User: The target is the type III-A CRISPR-associated protein Csm2 from Sutterellaceae, possibly just one domain of it.

Target sequence: MANNTTSYASSALPKISLESDSSELYADTAEEAARCCRSTKCNKQAQLRRFYDELVMWHEKVFNKQTAEEQEKCFRELLPFIQMMRAKAAYAQSRDLIDQNFRDLFNNLIREVKSPKTLHAAKLFFEAFLGFEKYFESLNKRN

Starting antibody Fv, with each chain numbered sequentially: VH: EVQLVESGGGLIQPGGSLRLSCAASGLKLEGRGMHWVRQAPGKGLEWVSVLAMNGTPYYADSVKGRFTISRNNSKNTLYLQMNSLRAEDTAIYYCARHRLLSLRSWGQGTLVTVSS VL: DIQMTQSPSSVSASVGDRVTITCRASQGIGKYLAWYQQKPGKAPQLLIYAADDLQSGVPPRFSGSGSGTDFTLTITSLQPEDFASYYCQQTYELPPATFGGGTKVEIK

This is the structural model for those sequences.
Amino acid sequence: MANNTTSYASSALPKISLESDSSELYADTAEEAARCCRSTKCNKQAQLRRFYDELVMWHEKVFNKQTAEEQEKCFRELLPFIQMMRAKAAYAQSRDLIDQNFRDLFNNLIREVKSPKTLHAAKLFFEAFLGFEKYFESLNKRN
Amino acid sequence: EVQLVESGGGLIQPGGSLRLSCAASGLKLEGRGMHWVRQAPGKGLEWVSVLAMNGTPYYADSVKGRFTISRNNSKNTLYLQMNSLRAEDTAIYYCARHRLLSLRSWGQGTLVTVSS
Amino acid sequence: DIQMTQSPSSVSASVGDRVTITCRASQGIGKYLAWYQQKPGKAPQLLIYAADDLQSGVPPRFSGSGSGTDFTLTITSLQPEDFASYYCQQTYELPPATFGGGTKVEIK
């Protein structure tokens, strides 16, 4: 019996392209990603927000620099640590805090972070994703 | 303004084939979940197929193996290829766009009549 | 598959009447339910999504309620333009996107 609240056979995660920075990324794509990551057991808002908060921290370190050249240099220095967030997702999954759908979504998102521009797009995407995830969570709640 | 216009319906004998088209304007179909829904004369709505956002097709059991959903992105057009048609496939066929847990934009429909 | 049972299949009512249409899901679907109106010869149109959220432009005499398995569409003061068929749809599990059997509202 299926115990997750997924649609389109749970493996239907949308493709993420951060370079386009299109409005559909922060609306249609974020909505579909959140729908695929619905769960009554894991993927709780507090857990997902911890990943978002770390992404914001890296974003702030880069964008606190004054020039585009400084931001690029800072980004290159921090990229290994940004990529280490993927290991934190593996650990969270091993503790049943997130499911395979969220882990795959997050890994795909972080792999697409290749510049300060795509770091910024990743932050905005994750923010939109959390908004839709919270909306769907409210639709699942028992009173 | 979003508009969806179905075409390609008509009269066909059992066992025949038709290809339905859904041309979109005001909306780029690439990357969006698009559905076919049908309604037999005097009957209710029946879901037929979806082309998911990631391009994966899904079908109702009643049409699986006989119908194929697809999209041509350059023409901004959704298709439903219907093979091995049966009398019970007689219906008005609508295309519709999925968003926020609902079918929000609908075409006007195209009639398919399967009769000997 | 999630089956949707809609009742009544038809209702005759006068202008100004309150009309209640019910929809029951074969399993819990939270608030993942949409309502559609279909006027004769026309395509369906969205009325309500997420069980109780009115689509933009829908008159406030329409309301939805329910969660889990039992859902209700209410028209509090029936108008002549409300002569139509009404369908619920579960939006919890795709595929399939199952519809209720429909309710025809006839204005007497």

The structures and binding effects here are model predictions, so experiments might show something different.

What happens with heavy A52T and light D53P together?

Reply: This mutant is predicted to bind more weakly. Heavy A52 in CDR-H2 rests against the target's Y8, and light D53 in CDR-L2 grazes its Y135, but neither replacement keeps a stable contact. Nearby, heavy N54 moves from target A12 to P14 and the K15 backbone. Either swap could be responsible, and the starting design remains the parent.

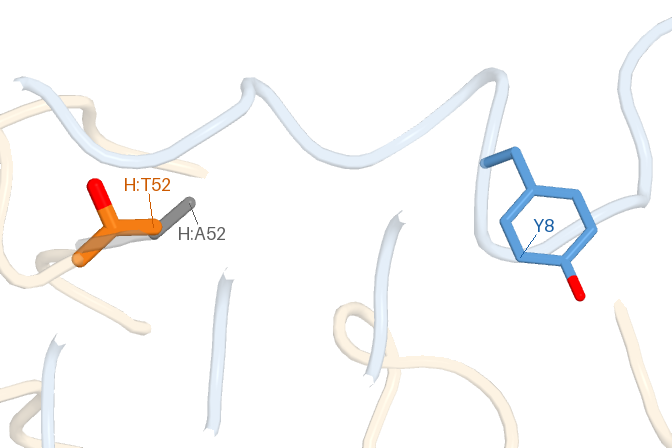
Heavy A52T is shown near target Y8, with the old side chain in gray, the new one in orange and target residues in blue. Here and below, any dashes link polar atoms that lie close in one sampled model; the text follows the consensus of the predictions, so the two can differ.

User: What about heavy N54M alone?

Reply: The modelled interaction gets much weaker, so the swap is dropped. In the parent, heavy N54 lies against A12, near the target's N-terminus, while the mutant cannot be placed reliably on the target. A short polar side chain may suit this stretch, with its accessible backbone, better than a long nonpolar one.

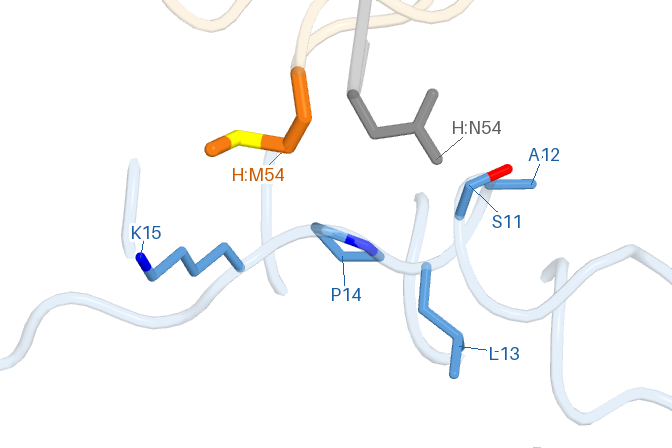
Heavy N54M is shown beside target residues S11 to K15.

User: And heavy L101Y with light Y92K?

Reply: Predicted binding is far weaker, and the parent stays. Heavy L101 in CDR-H3 normally meets the target's F136, and the backbone of light Y92 in CDR-L3 hydrogen-bonds to target S7 and R38. The mutant has no dependable binding geometry. Tyrosine might crowd F136, or lysine might be repelled by R38, but the pair cannot separate these possibilities.

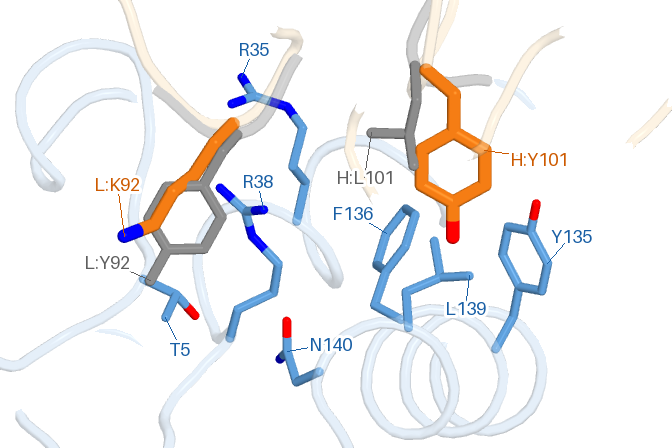
Heavy L101Y and light Y92K are laid onto the parent's pose, near target R38, F136 and N140.

User: How does heavy R97F with light Y92S fare?

Reply: It is expected to bind more weakly than the parent and is set aside. Heavy R97 in CDR-H3 forms a salt bridge with target D28, which phenylalanine only brushes. Light S92 retains the backbone hydrogen bond to target R38 but not to S7, and the antibody shifts on the target. Losing the charge pair is a plausible cost, though the missing tyrosine ring may matter too.

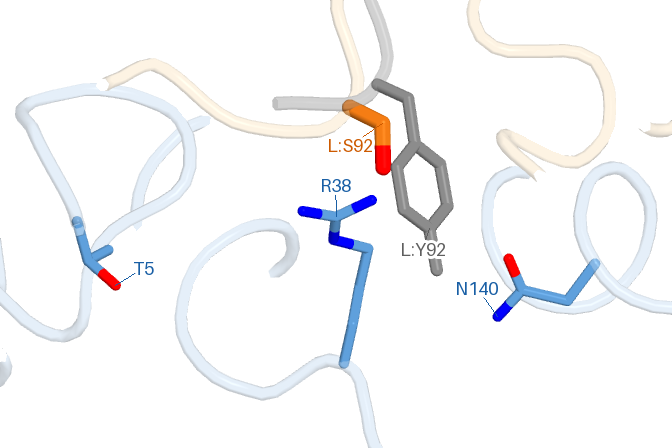
Light Y92S is shown with target T5, R38 and N140.

User: What do light G30M and K31R do in CDR-L1?

Reply: They weaken the modelled interaction, so neither is kept. Light G30 has only a glancing contact with target L139, whereas methionine leans on N140. Light R31 still lies against L139, but the backbone-to-backbone hydrogen bond that K31 makes there disappears, and the binding position moves. The loop's exact placement may count for more than added side-chain contact.

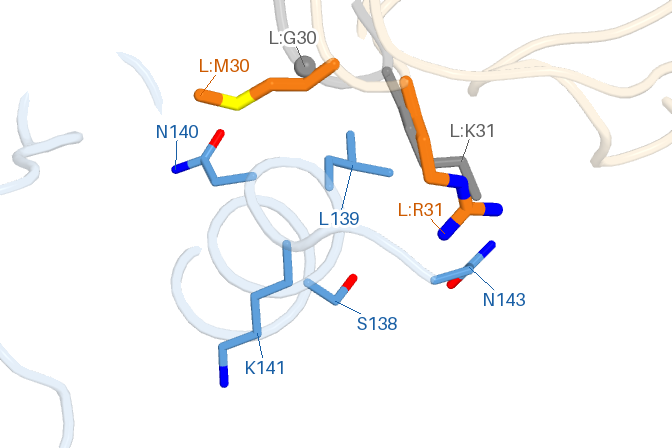
Light G30M and K31R are shown near target L139, N140 and K141.

User: Suppose heavy N54R is combined with heavy L101I.

Reply: That mutant is predicted to bind more weakly, leaving the parent in place. Heavy R54 contacts target P14 instead of A12, while heavy I101 meets F136 just as leucine does. The result fits the idea from the methionine mutant that long side chains suit heavy 54 poorly, although isoleucine's different shape could also contribute.

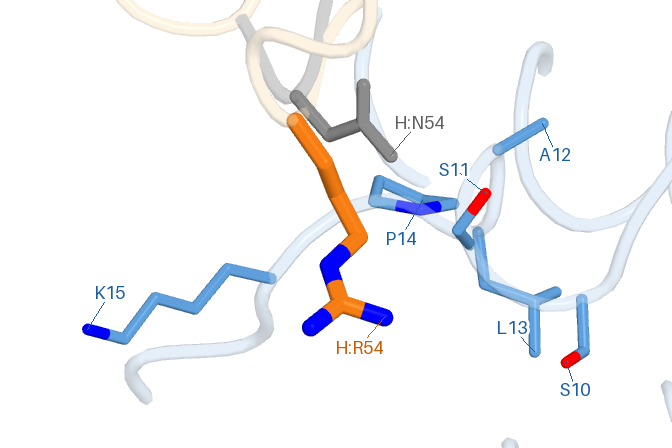
Heavy N54R is shown alongside target residues S10 to K15.

User: What is the effect of heavy Y58V?

Reply: Predicted binding is about the same. Heavy Y58 in CDR-H2 hydrogen-bonds to the backbone of target Y8, and valine, which has no hydroxyl, makes no lasting contact. That bond appears to contribute little. With nothing gained, the parent keeps its tyrosine.

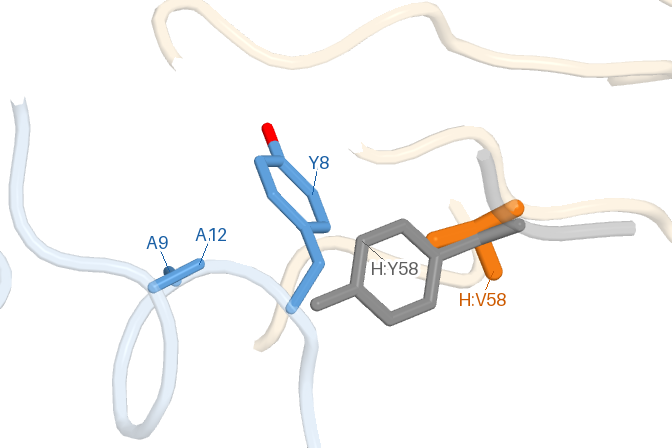
Heavy Y58V is shown with target Y8, A9 and A12.

User: How about heavy R97H and light Y92G?

Reply: The modelled interaction gets much weaker, and both swaps are discarded. The parent has the heavy R97 salt bridge to target D28 and the light Y92 backbone bonds to S7 and R38, but the mutant's placement is too uncertain to assign contacts. Histidine is shorter than arginine and mostly uncharged, and glycine can loosen a loop, so either could do harm.

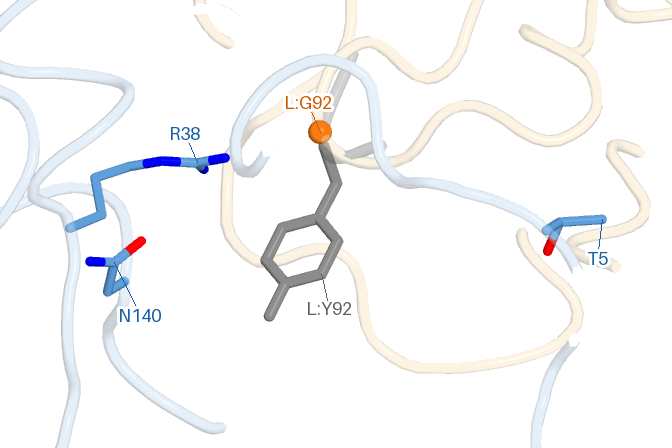
Light Y92G is shown near target T5, R38 and N140.

User: What comes of heavy L100F with light L94Y?

Reply: There is little change in predicted binding, so the parent stands. Heavy F100 in CDR-H3 preserves leucine's backbone hydrogen bond to target E31 and its contacts with E31 and F132, and also reaches Y135. Light 94 in CDR-L3 trades its contact and backbone bond with target Y8 for a position against R35. Heavy R99 loses its salt bridge to E31, so gains and losses may cancel.

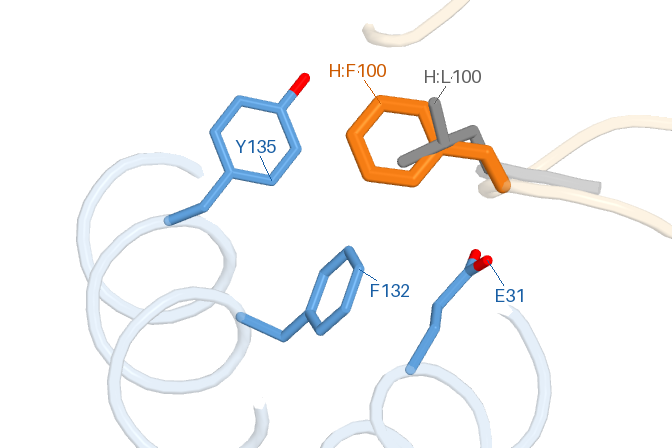
Heavy L100F is shown with target E31, F132 and Y135.

User: And heavy Y58N together with light Y92F?

Reply: The modelled interaction is essentially unchanged, and the swaps are not carried forward. Heavy 58 again gives up its bond to target Y8 without evident cost. Light F92 keeps the backbone bond to target R38, though not to S7, so the tyrosine hydroxyl seems dispensable. The ring may be useful, but the lysine, serine and glycine mutants each carry a second swap that clouds the comparison.

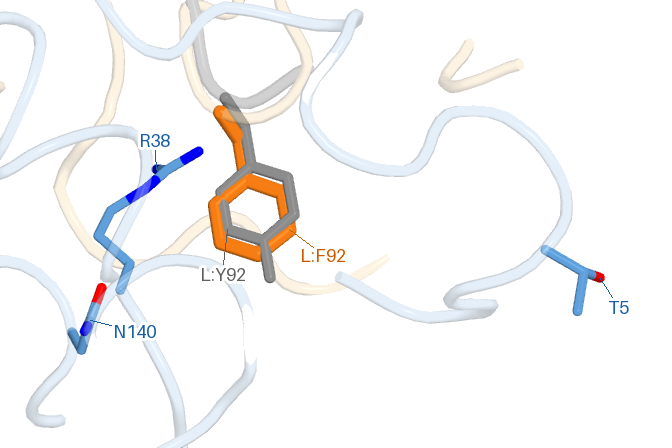
Light Y92F is shown with target T5, R38 and N140.

User: What happens with heavy A52R and heavy M53I?

Reply: This mutant is predicted to bind more tightly and becomes the parent. Heavy R52 keeps alanine's contact with target Y8 and adds a salt bridge to E32, despite coming close to the positive R35. Heavy I53 covers target P14, D28 and E32, as methionine does. Heavy N54 also gains a contact with target L13, and heavy H98 a hydrogen bond to R35. The new charge pair is an appealing explanation, but neither swap is tested alone.

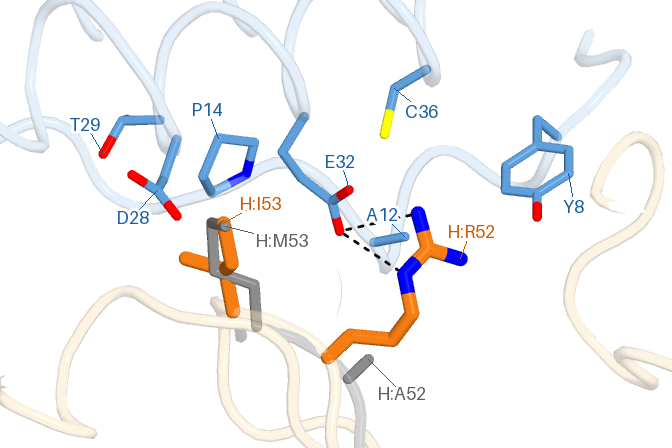
Heavy A52R and M53I are shown among target Y8, P14, D28 and E32.

User: From that parent, what about heavy L100E with light D53W?

Reply: Predicted binding becomes far weaker, so the parent is retained. In it, heavy L100 sits against target E31, F132 and Y135, with a backbone bond to E31, and light D53 skims Y135. No trustworthy arrangement emerges for the mutant. Glutamate would put a negative charge beside E31 and aromatic rings, a likely mismatch where leucine and phenylalanine both fit. The bulky tryptophan may also interfere.

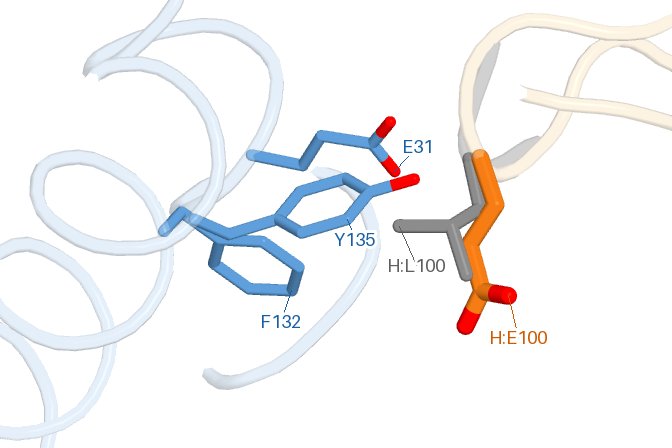
Heavy L100E is shown near target E31, F132 and Y135.

User: What does heavy G33V do by itself?

Reply: The modelled interaction gets stronger, making this the new parent. Heavy G33 in CDR-H1 has no persistent target contact, and valine only just reaches E32. Elsewhere, the heavy I53 backbone bonds to target E32, the light T91 backbone bonds to R35, and light Y92 settles against R38, while heavy H98 loses its bond to R35. Since valine touches so little, it may act indirectly by restricting or repositioning the loops.

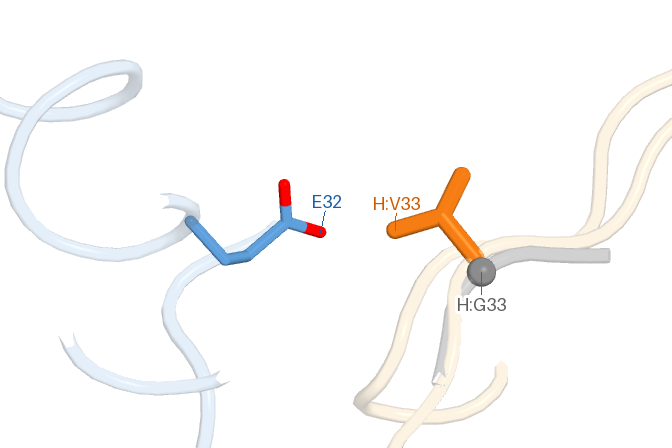
Heavy G33V is shown next to target E32.

User: How do light Y32E and light L94F fare?

Reply: The mutant is expected to bind about as well as the parent, which stays. Light Y32 in CDR-L1 lies against target R38, L139 and N140, and hydrogen-bonds to R38, N140 and the F136 backbone. Glutamate forms a salt bridge with R38 and keeps the L139 contact and N140 bond, perhaps offsetting the lost ring. Light F94 rests on target R35, as leucine does in this parent. Heavy L101 gains contact with target Y135, and heavy I53 loses its bond to E32.

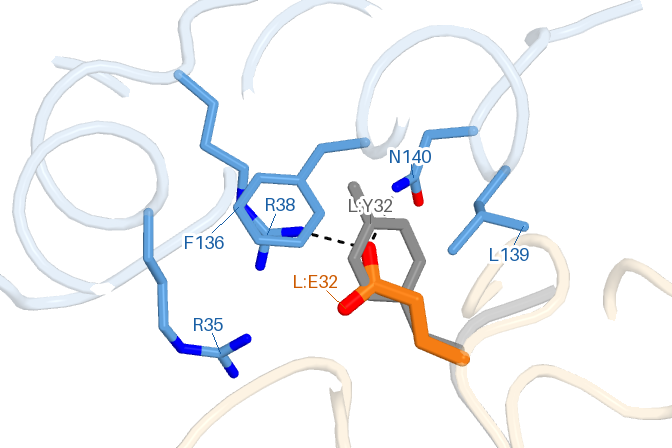
Light Y32E is shown with target R38, F136, L139 and N140.

User: What about heavy R32K with light L94S?

Reply: Predicted binding is tighter, and both swaps pass into the new parent. Heavy R32 in CDR-H1 forms salt bridges with target E24 and D28; lysine keeps the first and simply lies against D28. Light S94 replaces leucine's contact with target R35 by a backbone hydrogen bond to it. Heavy R99 and L100 gain contact with target E31, but heavy R99 leaves A27, and the backbone bonds of heavy I53 and light T91 are lost. These mixed changes do not clearly explain the gain or show which swap produces it.

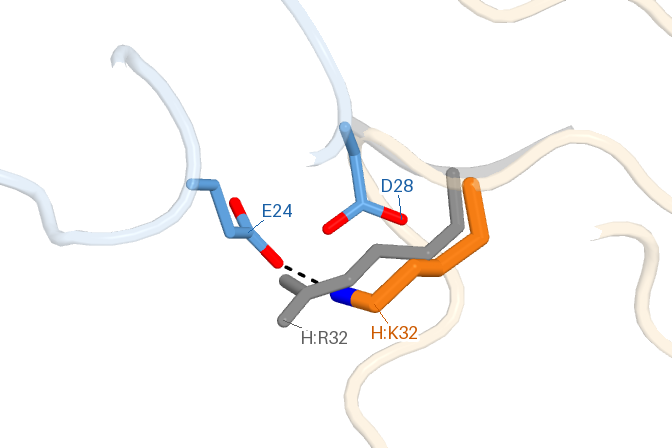
Heavy R32K is shown with target E24 and D28.

User: And heavy K32N with heavy H98Y?

Reply: The modelled interaction gets much weaker, so neither swap is adopted. Heavy N32 loses lysine's salt bridge to target E24 and scarcely reaches D28. In CDR-H3, heavy 98 exchanges a faint contact with target E31 for an equally faint one with R35. Removing a positive charge from this acidic surface probably hurts, though the larger tyrosine could share the blame.

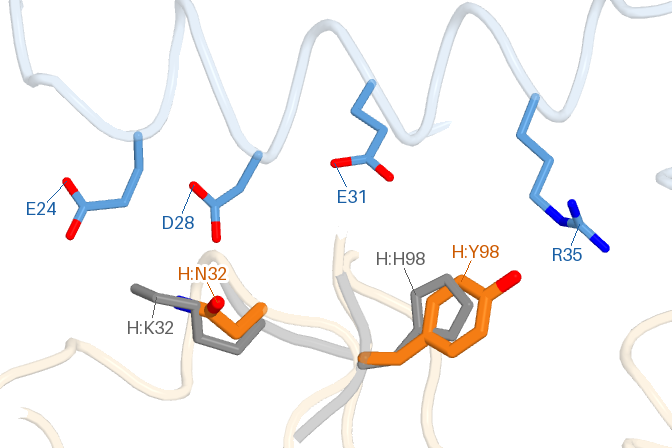
Heavy K32N and H98Y are shown near target E24, D28, E31 and R35.

User: Which design comes out best overall?

Reply: It is the parent carrying heavy R32K, G33V, A52R and M53I, plus light L94S. It is predicted to bind much more tightly than the starting design, and its interface is modelled with confidence.

Final sequence: VH: EVQLVESGGGLIQPGGSLRLSCAASGLKLEGKVMHWVRQAPGKGLEWVSVLRINGTPYYADSVKGRFTISRNNSKNTLYLQMNSLRAEDTAIYYCARHRLLSLRSWGQGTLVTVSS VL: DIQMTQSPSSVSASVGDRVTITCRASQGIGKYLAWYQQKPGKAPQLLIYAADDLQSGVPPRFSGSGSGTDFTLTITSLQPEDFASYYCQQTYESPPATFGGGTKVEIK

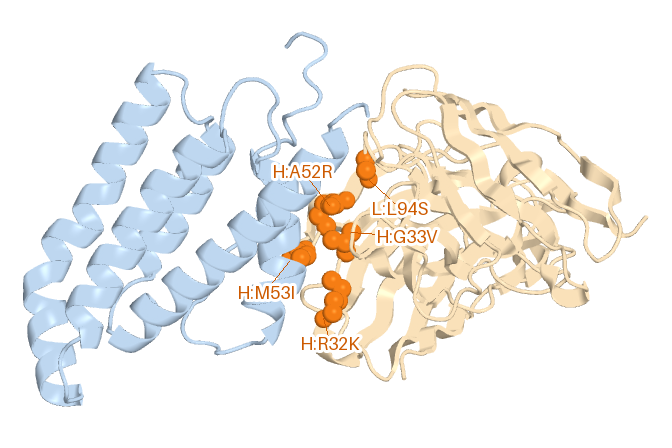
The whole final complex is shown with the target in pale blue, the antibody in pale orange and the side chains that differ from the start as orange spheres.

User: So what does this target want from a binder?

Reply: The predictions favor positive side chains along the target's acidic helical surface. Heavy K32 pairs with E24, heavy R97 with D28, heavy R99 with D28 and E31, and heavy R52 with E32. Next to these, they favor valine over glycine at heavy 33 and accept isoleucine at heavy 53. The short, polar heavy N54 bonds to the target backbone at S11 and L13.

The target's aromatic patch appears to suit nonpolar side chains, with heavy L100 against F132 and heavy L101 against F136. Light K31, Y32 and A50 gather around target L139, and light 32 seems to accept either tyrosine or glutamate facing R38. In CDR-L3, the backbones of light Y92 and S94 bond to target R38 and R35. An aromatic ring is the safer choice at light 92, while light 94 and heavy 58 tolerate varied side chains.

The predictions argue against removing the positive charge at heavy 32 or 97, placing an acid at heavy 100, disturbing the light 31 backbone bond, or putting a long side chain at heavy 54. Only the last of these has support from a single swap, so the others are inferences from paired changes.